Student: What is the target?

Tutor: It is 50S ribosomal protein L7ae from the Patescibacteria group, possibly just one domain.

Student: Here is its sequence: MGGAKSKMASIYETIEKARKSGKIEKGINEVTKAIERGTAKLVVYAKDTSPPEIIQHIPILCKEKKIQCEEADSKEKLGIAAGIKVPCSSIVVIEVGEAKISETKKTE

The starting binder is an antibody Fv: VH: EVQLLESGGGLVQPGGSLRLSCAASGFTVRDYAMSWVRQAPGKGLEWVSTILANVDRTYDAESVKGRFTISRDNSKNTLYLQMNSLRAEDTAVYYCAKIRFTRGKTGLGRWFDPWGQGTLVTVSS VL: QSALTQPRSVSGSPGQSVTISCTGTRSDIGGYSYVSWYQQHPGKAPKVIIYDVSKRPSGVPDRFSGSKSGNTASLTISGLQAEDEADYYCSAGPVDRPLFGGGTKVTVL

The two are predicted to dock like this:
């Protein structure tokens, strides 16, 4: 869990902080809309989504729009971070609040 | 039962236009990426165009860019290929295909399953 | 231009094994494992027989197997049967730029 914990735990903590102090949207349709509108600050999708076809477009669109896109390992944990009692396949951060999502993924 | 049925092929003169249809059953066309793939007589398979699932984002092969437009009508569960400014080299059997995906270490693997039966387009003077 | 190279033809007698190669670049095959193979009988649509390098869809006999080494994927047909006579295509690359090999005719002698 050492270094690997830091990445996965950081993703879920970031979502939780953005939920509490900023704004998030939940669900594949809302995530897709945010990507297309350009309001997405961070997109996370669960790798255990089944069938994988329902989220296939998310990493493709994020790459094209240069939106930071992370893969979470569990839709159940993603749901918990999003504050819901059901599994969640995808989340978008609209307003970061106190969350820290400016990881050094910039290509400057 | 997942099925794809192409229609709309035929004989057309160079510079003409044609619209192909691909009726889908057994799945919702919006939920899957879909492609057109063509095969000239006696030749191999050539990718033509792709539309992504859940969005109207499309990608075209360089050989058809600006002339062909893939689209779908979700209310009819049907994929289309609008072909304009047709040339002799566009003569081929045109297949529609549903795209499947698998997660892996390096992103999404994809393959075509199923394919329709194909529809023949002949461009000749 | 096709970035995937296949032999034009291979042949074998019933019961033998034949292998078809599919060679691309590192970014097509070598570093990644998303090769699929399609069988096409004359006058018919292609049908997937291998996906993700080595996986078989339901209904495909286990005499069809796939593998990858370096930048080359391989399809092997063991226990060759008359109905295996067909054209075979490999495919790789992302959904927005799929690539096909030129095709290989398998002849059963």
């Amino acid at each position: 869990m050492g270094g690997a914990k830091s990445k996965m735990a950081s993703i879920y903590e970031t979502i939780e902080k953005a939920r509490k102090s900023g704004k998030i949207e939940k669900g594949i349709n809302e995530v897709t809309k945010a990507i297309e509108r350009g309001t997405a600050k961070l997109v996370v999708y669960a790798k255990d989504t089944s069938p994988p076809e329902i989220i296939q477009h998310i990493p493709i669109l994020c790459k094209e729009k240069k939106i930071q896109c992370e893969e979470a390992d569990s839709k159940e944990k993603l749901g918990i971070a999003a504050g819901i009692k059901v599994p969640c396949s995808s989340i978008v951060v609209i307003e970061v609040g106190e969350a820290k999502i400016s990881e050094t993924k910039k290509t400057e | 039962e997942v099925q794809l049925l192409e229609s709309g092929g035929g004989l057309v003169q160079p510079g003409g236009s044609l619209r192909l249809s691909c009726a889908a059953s057994g799945f919702t066309v919006r939920d899957y990426a879909m492609s057109w793939v063509r095969q000239a007589p006696g030749k191999g398979l050539e990718w033509v165009s792709t539309i992504l699932a859940n969005v109207d984002r499309t990608y075209d092969a360089e050989s058809v860019k600006g002339r062909f437009t893939i689209s779908r009508d979700n209310s009819k569960n049907t994929l289309y290929l609008q072909m304009n400014s047709l040339r002799a080299e566009d003569t081929a059997v045109y297949y529609c295909a549903k795209i499947r995906f698998t997660r892996g270490k390096t992103g999404l693997g994809r393959w075509f399953d199923p394919w329709g039966q194909g529809t023949l387009v002949t461009v000749s003077s | 231009q096709s970035a995937l190279t296949q032999p034009r033809s291979v042949s074998g007698s019933p019961g033998q094994s034949v292998t078809i190669s599919c060679t691309g670049t590192r970014s097509d095959i070598g570093g990644y494992s998303y090769v699929s193979w399609y069988q096409q009988h004359p006058g018919k649509a292609p049908k997937v027989i291998i996906y993700d390098v080595s996986k078989r869809p339901s209904g495909v006999p286990d005499r069809f197997s796939g593998s990858k080494s370096g930048n080359t994927a391989s399809l092997t047909i063991s226990g060759l049967q008359a109905e295996d006579e067909a054209d075979y295509y490999c495919s790789a690359g992302p959904v927005d730029r799929p690539l096909f090999g030129g095709g290989t005719k398998v002849t059963v002698l």

Where is the site?

Tutor: It is mainly the helical stretch from Pro52 to Glu64, with neighbouring strands and loops. Antibody residues carry H: or L: and are numbered sequentially along each chain; unprefixed residues are the target's. All structures and outcomes here are computer predictions, not measurements.

Student: The first mutant combines H:Tyr32Leu, H:Arg57Tyr and H:Leu108Arg. H:Tyr32 rests on Glu53, H:Leu108 on Gln56, and H:Arg57 touches Leu61 and salt-bridges Glu64.

Tutor: Predicted affinity is about unchanged, so the start remains the working design. H:Tyr57 keeps Leu61 and hydrogen-bonds to Glu36, while the other two lose steady contact. Gains and losses may cancel.

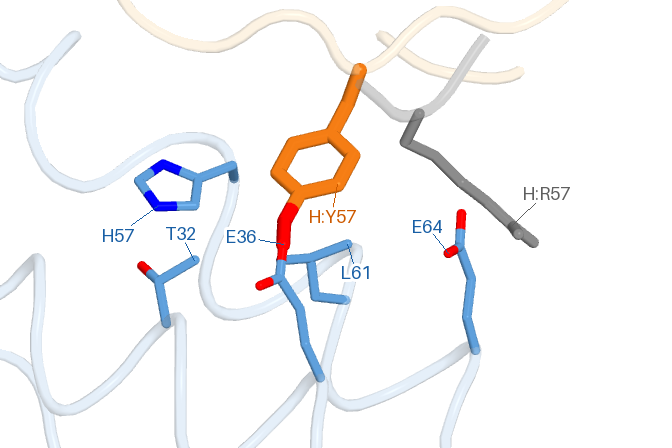
H:Arg57Tyr near Glu36, Leu61 and Glu64, with the old side chain gray, the new orange and the target's residues blue. Dashes in these pictures mark polar contacts in a single prediction; the discussion ignores those that don't recur across predictions.

Student: What about H:Tyr32His with H:Leu52Gly? The originals touch Glu53 and Ile60, respectively.

Tutor: That is a poorer predicted binder, with no reliable placement. Glycine plausibly uncovers the hydrophobic Ile60, though either mutation could be responsible.

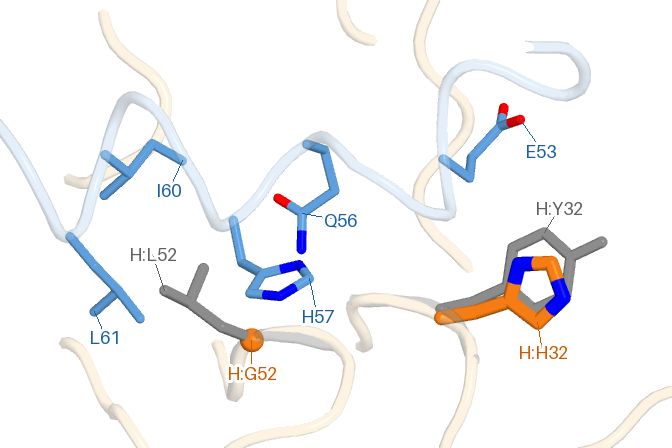
H:Leu52Gly and H:Tyr32His overlaid on the earlier pose, near Glu53 and Ile60.

Student: And H:Arg57Phe, H:Phe101Tyr and H:Arg103Lys? H:Arg57 holds Leu61 and Glu64, and H:Arg103 grazes Lys47 and Pro52. H:Phe101 lies against Glu53 and Gln56, its backbone hydrogen-bonding to Glu53.

Tutor: Predicted affinity is lower. The pose is again uncertain, so contacts cannot explain why.

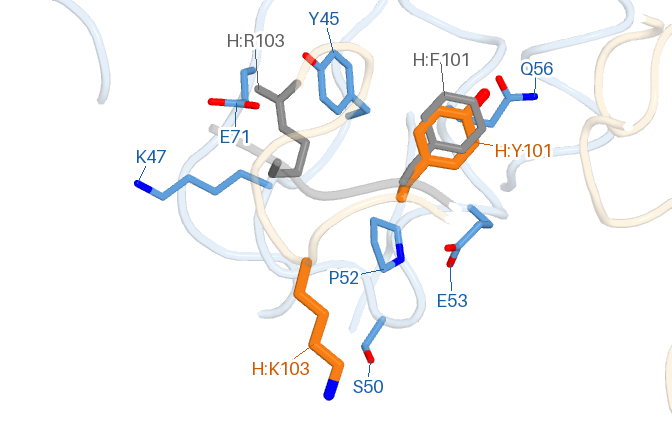
H:Arg103Lys and H:Phe101Tyr overlaid on the earlier pose, near Lys47, Pro52, Glu53 and Gln56.

Student: H:Ala53 sits against Gln56. What does H:Ala53Gly do?

Tutor: It makes a far better predicted binder, which becomes the working design. The H:Gly53 backbone hydrogen-bonds to Gln56, and H:Asn54 gains bonds to His57 and the Glu53 backbone, although H:Arg100 loses its salt bridge to Glu53. Removing the methyl probably lets CDR-H2 settle against the helix.

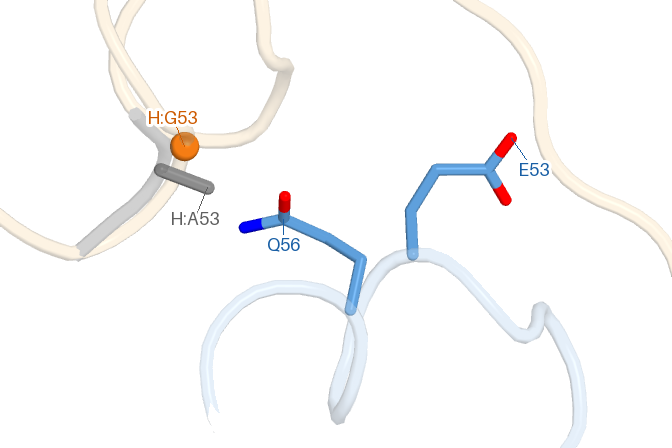
H:Ala53Gly beside Glu53 and Gln56.

Student: Next is H:Gly53Ser with H:Thr106Ile. The glycine bonds to Gln56; the threonine brushes Glu71.

Tutor: Predicted affinity drops. Serine adds hydrogen bonds to Gln56 and the Glu53 backbone, but H:Ile106 has no steady partner and H:Arg103 leaves Asp48. The extra bonds may not repay the crowding.

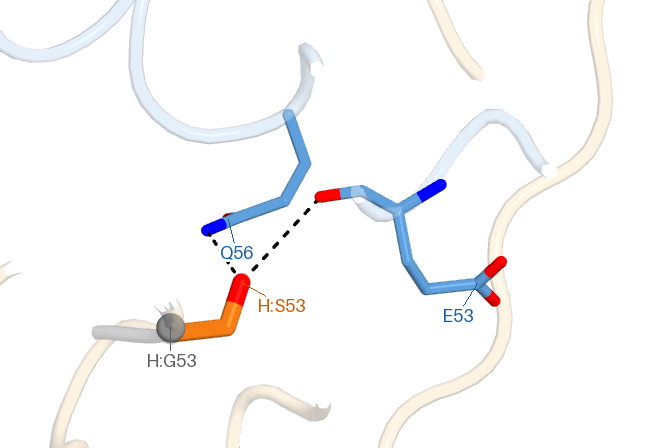
H:Gly53Ser beside Glu53 and Gln56.

Student: How about H:Arg103Phe with H:Thr106Gly? The arginine now touches Lys47 and Asp48 and bonds to the Thr49 backbone; the threonine skims Glu71.

Tutor: Predicted affinity is much higher, and both mutations join the working design. H:Phe103 nestles among Tyr45, Lys47, Thr49, Pro52 and Ile55, while H:Gly106 makes no lasting contact. Burying a ring on this largely nonpolar patch is the likely gain, though glycine may contribute.

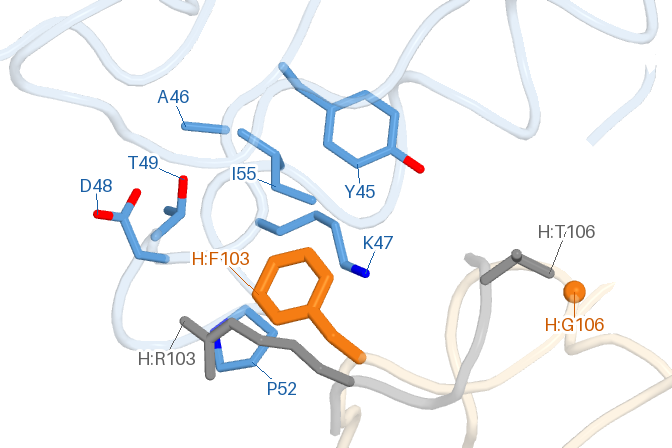
H:Arg103Phe and H:Thr106Gly, with Tyr45, Lys47, Thr49, Pro52 and Ile55.

Student: Take H:Gly53Ala with H:Phe101Tyr. The glycine bonds to Gln56, and the phenylalanine contacts Glu53 and Gln56.

Tutor: This is a much poorer predicted binder. H:Tyr101 adds a hydrogen bond to Gln56, but H:Asn54 loses its bond to the Glu53 backbone. That fits the restored methyl obstructing the loop, without clearing tyrosine of blame.

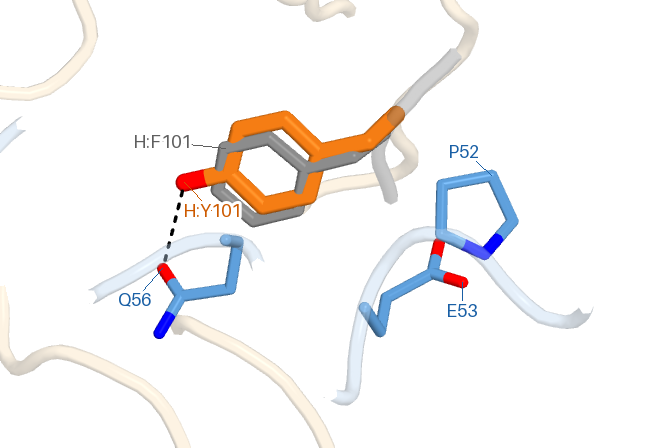
H:Phe101Tyr near Pro52, Glu53 and Gln56.

Student: What of H:Asp31Asn, H:Arg57Asn and H:Thr102Tyr? H:Asp31 grazes Glu53, H:Thr102 grazes Pro52, and H:Arg57 still holds Leu61 and Glu64.

Tutor: Predicted affinity rises, so the working design takes all three. H:Asn57 keeps Leu61 without the salt bridge, and the others still only graze. Removing a negative charge near Glu53 might help, but the contacts offer no clear explanation.

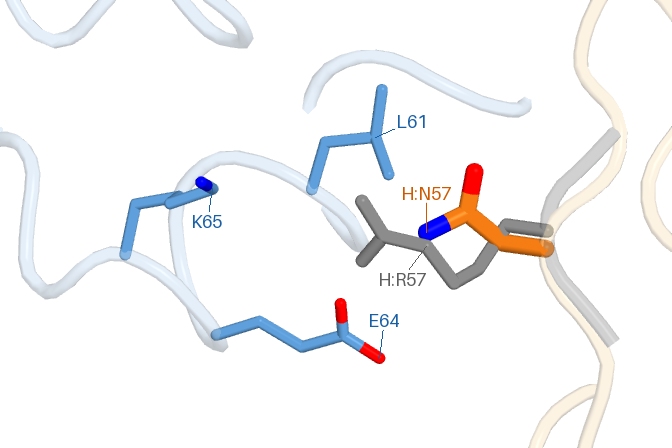
H:Arg57Asn near Leu61 and Glu64.

Student: Consider H:Phe101Leu with H:Phe103Glu. The first ring lies on Glu53 and Gln56, the second on the Tyr45 patch.

Tutor: A far poorer predicted binder results, in a shifted pose. H:Leu101 keeps those partners and adds Pro52, but H:Glu103 loses steady contact, and H:Tyr59 and L:Asp96 slip off Ile60. A carboxylate probably suits that nonpolar patch badly.

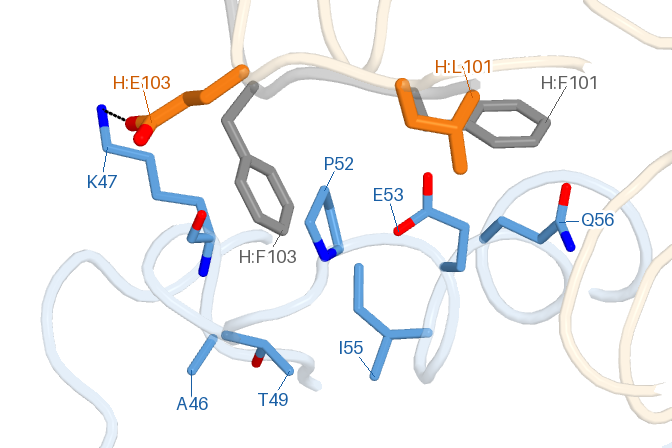
H:Phe103Glu and H:Phe101Leu near Lys47, Pro52, Glu53, Ile55 and Gln56.

Student: And H:Arg100Tyr, H:Phe103Tyr and L:Asp96Tyr? H:Arg100 brushes Glu53, H:Phe103 covers its patch, and L:Asp96 touches Ile60.

Tutor: Predicted affinity is lower. H:Tyr100 and L:Tyr96 keep the same partners. H:Tyr103 bonds to the Thr49 backbone but loses Tyr45, so the hydroxyl may displace the ring. H:Leu52 also leaves His57, and H:Tyr59 leaves Ile60, so the cause could lie elsewhere.

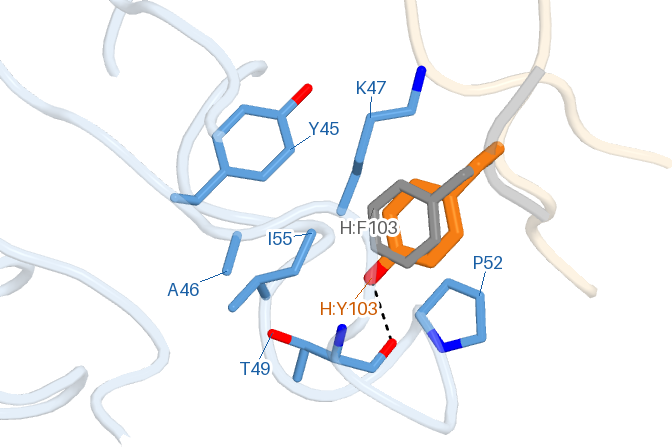
H:Phe103Tyr among Tyr45, Lys47, Thr49, Pro52 and Ile55.

Student: H:Leu108 rests on Ile55 and Gln56. What happens with H:Leu108Gln alone?

Tutor: Predicted affinity falls sharply. The antibody adopts a different pose, with glutamine against Lys63. Leucine's nonpolar contact with Ile55 seems important here; the starting design, which tolerated arginine in a combination, lacks that contact.

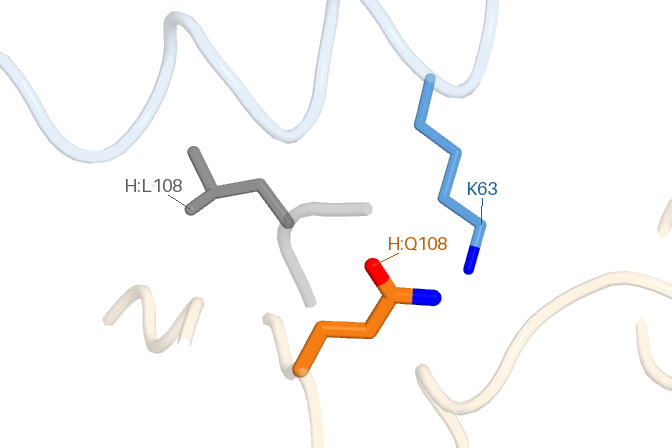
H:Leu108Gln near Lys63, with the old binder overlaid on the new pose.

Student: Now H:Gly53Tyr, H:Asn54Leu and H:Phe101His. H:Gly53 bonds to Gln56, H:Asn54 to His57 and the Glu53 and Ile54 backbones, and H:Phe101 contacts Glu53 and Gln56.

Tutor: The mutant is a much poorer predicted binder, with no dependable pose. Tyrosine probably crowds the loop, and leucine cannot make asparagine's side-chain hydrogen bonds, but the effects cannot be separated.

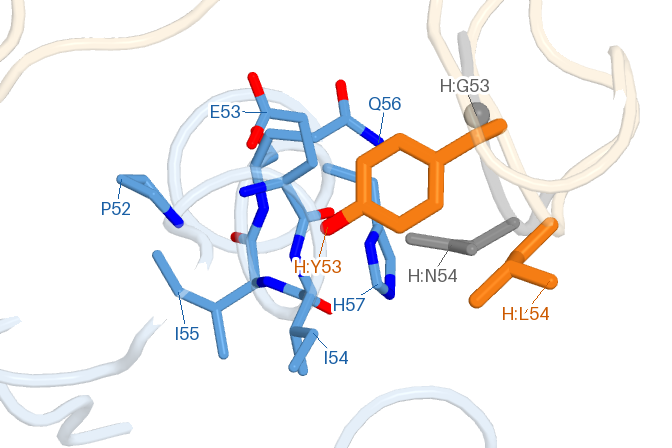
H:Gly53Tyr and H:Asn54Leu overlaid on the earlier pose, near Glu53, Ile54, Gln56 and His57.

Student: What about H:Arg100Lys with L:Tyr32Phe? The arginine skims Glu53, and the tyrosine has no steady partner.

Tutor: Predicted affinity holds about level, and the working design stays. Contacts are similar, as expected for conservative changes at the margin.

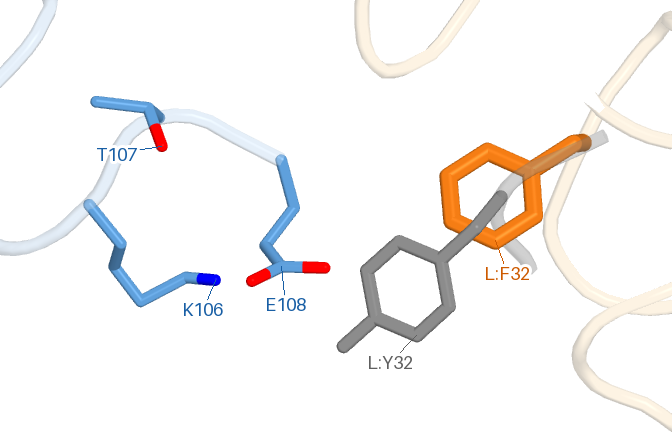
L:Tyr32Phe with the target's Lys106, Thr107 and Glu108.

Student: Suppose H:Arg100Lys comes with H:Gly53Lys instead, replacing the glycine bonded to Gln56.

Tutor: Predicted affinity is far lower. H:Lys53 keeps the backbone bond and presses on Glu53 and Gln56, but H:Asn54 loses the Glu53 backbone and H:Asn57 leaves Leu61. Since H:Lys100 appeared tolerated, bulk at H:53 is the likely cause.

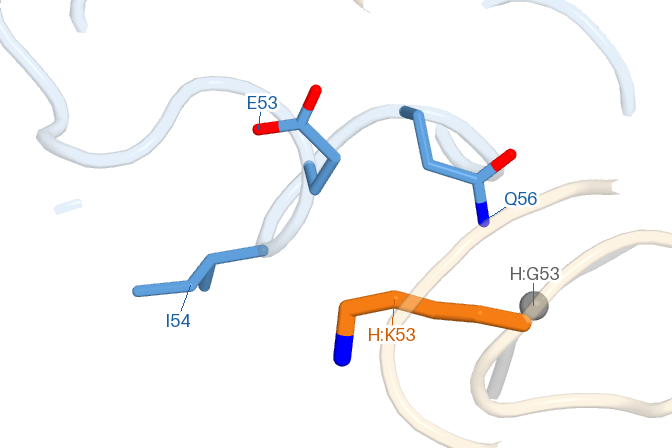
H:Gly53Lys near Glu53, Ile54 and Gln56.

Student: How do H:Ala33Leu, H:Gly53Ala and H:Tyr59Arg fare? H:Ala33 grazes Gln56, H:Gly53 bonds to it, and H:Tyr59 lies on Ile60 and Glu64, hydrogen-bonding to the latter.

Tutor: They give a much poorer predicted binder. H:Arg59 salt-bridges Glu64 but gives up Ile60. H:Leu33 and H:Ala53 both press on Gln56, while H:Leu108 loses Ile55 and Gln56, suggesting overcrowding there.

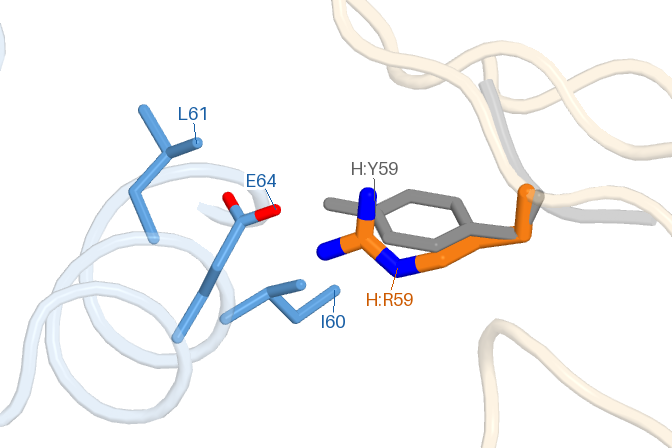
H:Tyr59Arg near Ile60, Leu61 and Glu64.

Student: H:Asn57 touches Leu61. What about H:Asn57Leu?

Tutor: Predicted affinity is much lower. Leucine still touches Leu61, but H:Tyr59 stops packing against Glu64 and L:Asp96 leaves Ile60. It may disturb its neighbours, though these small changes hardly explain so large a loss.

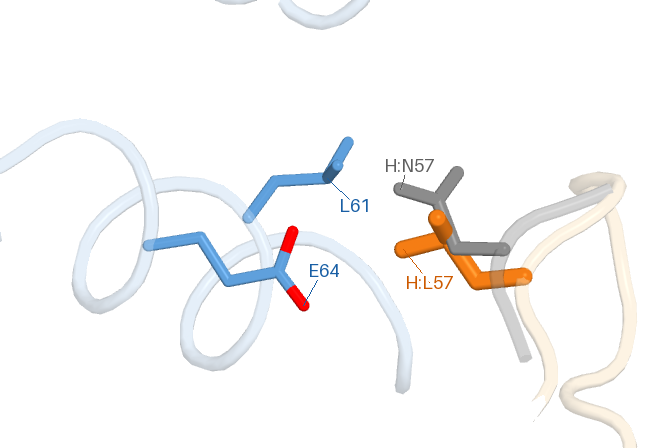
H:Asn57Leu near Leu61 and Glu64.

Student: And H:Gly53Ala with H:Phe103Lys, replacing the glycine at Gln56 and the ring on the Tyr45 patch?

Tutor: That is a far poorer predicted binder. H:Lys103 only skims the patch, and H:Asn54 loses its bonds to His57 and the Ile54 backbone. Both regions probably suffer.

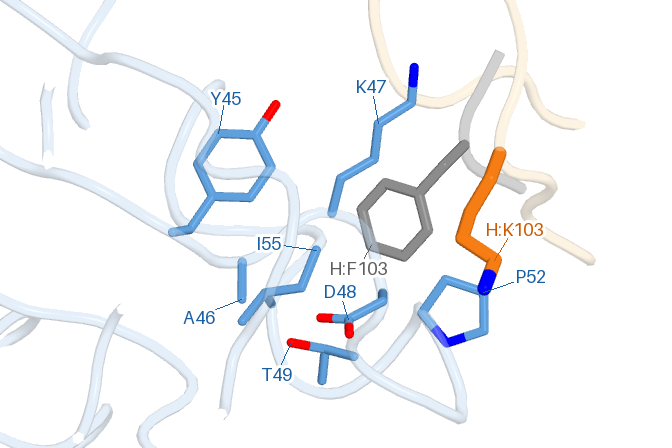
H:Phe103Lys near Tyr45, Lys47, Asp48, Thr49 and Pro52.

Student: Which design is best overall?

Tutor: The one carrying H:Asp31Asn, H:Ala53Gly, H:Arg57Asn, H:Thr102Tyr, H:Arg103Phe and H:Thr106Gly. It is a far better predicted binder than the start, with a confidently modelled interface.

Its sequence is: VH: EVQLLESGGGLVQPGGSLRLSCAASGFTVRNYAMSWVRQAPGKGLEWVSTILGNVDNTYDAESVKGRFTISRDNSKNTLYLQMNSLRAEDTAVYYCAKIRFYFGKGGLGRWFDPWGQGTLVTVSS VL: QSALTQPRSVSGSPGQSVTISCTGTRSDIGGYSYVSWYQQHPGKAPKVIIYDVSKRPSGVPDRFSGSKSGNTASLTISGLQAEDEADYYCSAGPVDRPLFGGGTKVTVL

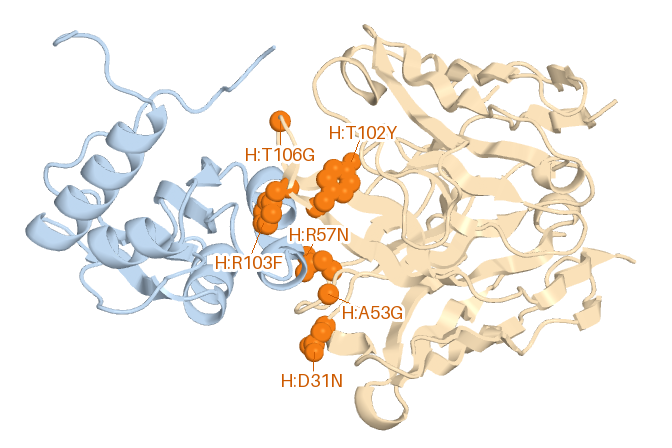
The whole final complex, target pale blue and binder pale orange, with side chains that differ from the start as orange spheres.

Student: What does this target want from a binder?

Tutor: The predictions favor a close fit along the helix, with glycine at H:53 against Gln56 and asparagine at H:54 bonding to His57 and the target backbone. They favor nonpolar side chains alongside: H:Phe103 on the Tyr45–Pro52–Ile55 patch, H:Leu108 on Ile55 and Gln56, and H:Phe101 on Glu53 and Gln56. H:Leu52 and H:Tyr59 cover Ile60, although they, H:Asn54 and H:Phe101 are only changed in combinations.

The predictions disfavor any tested side chain at H:53, charge at H:103, glutamine at H:108, and leucine in place of asparagine at H:57. Extra hydrogen bonds or salt bridges do not appear to make up for a disturbed fit.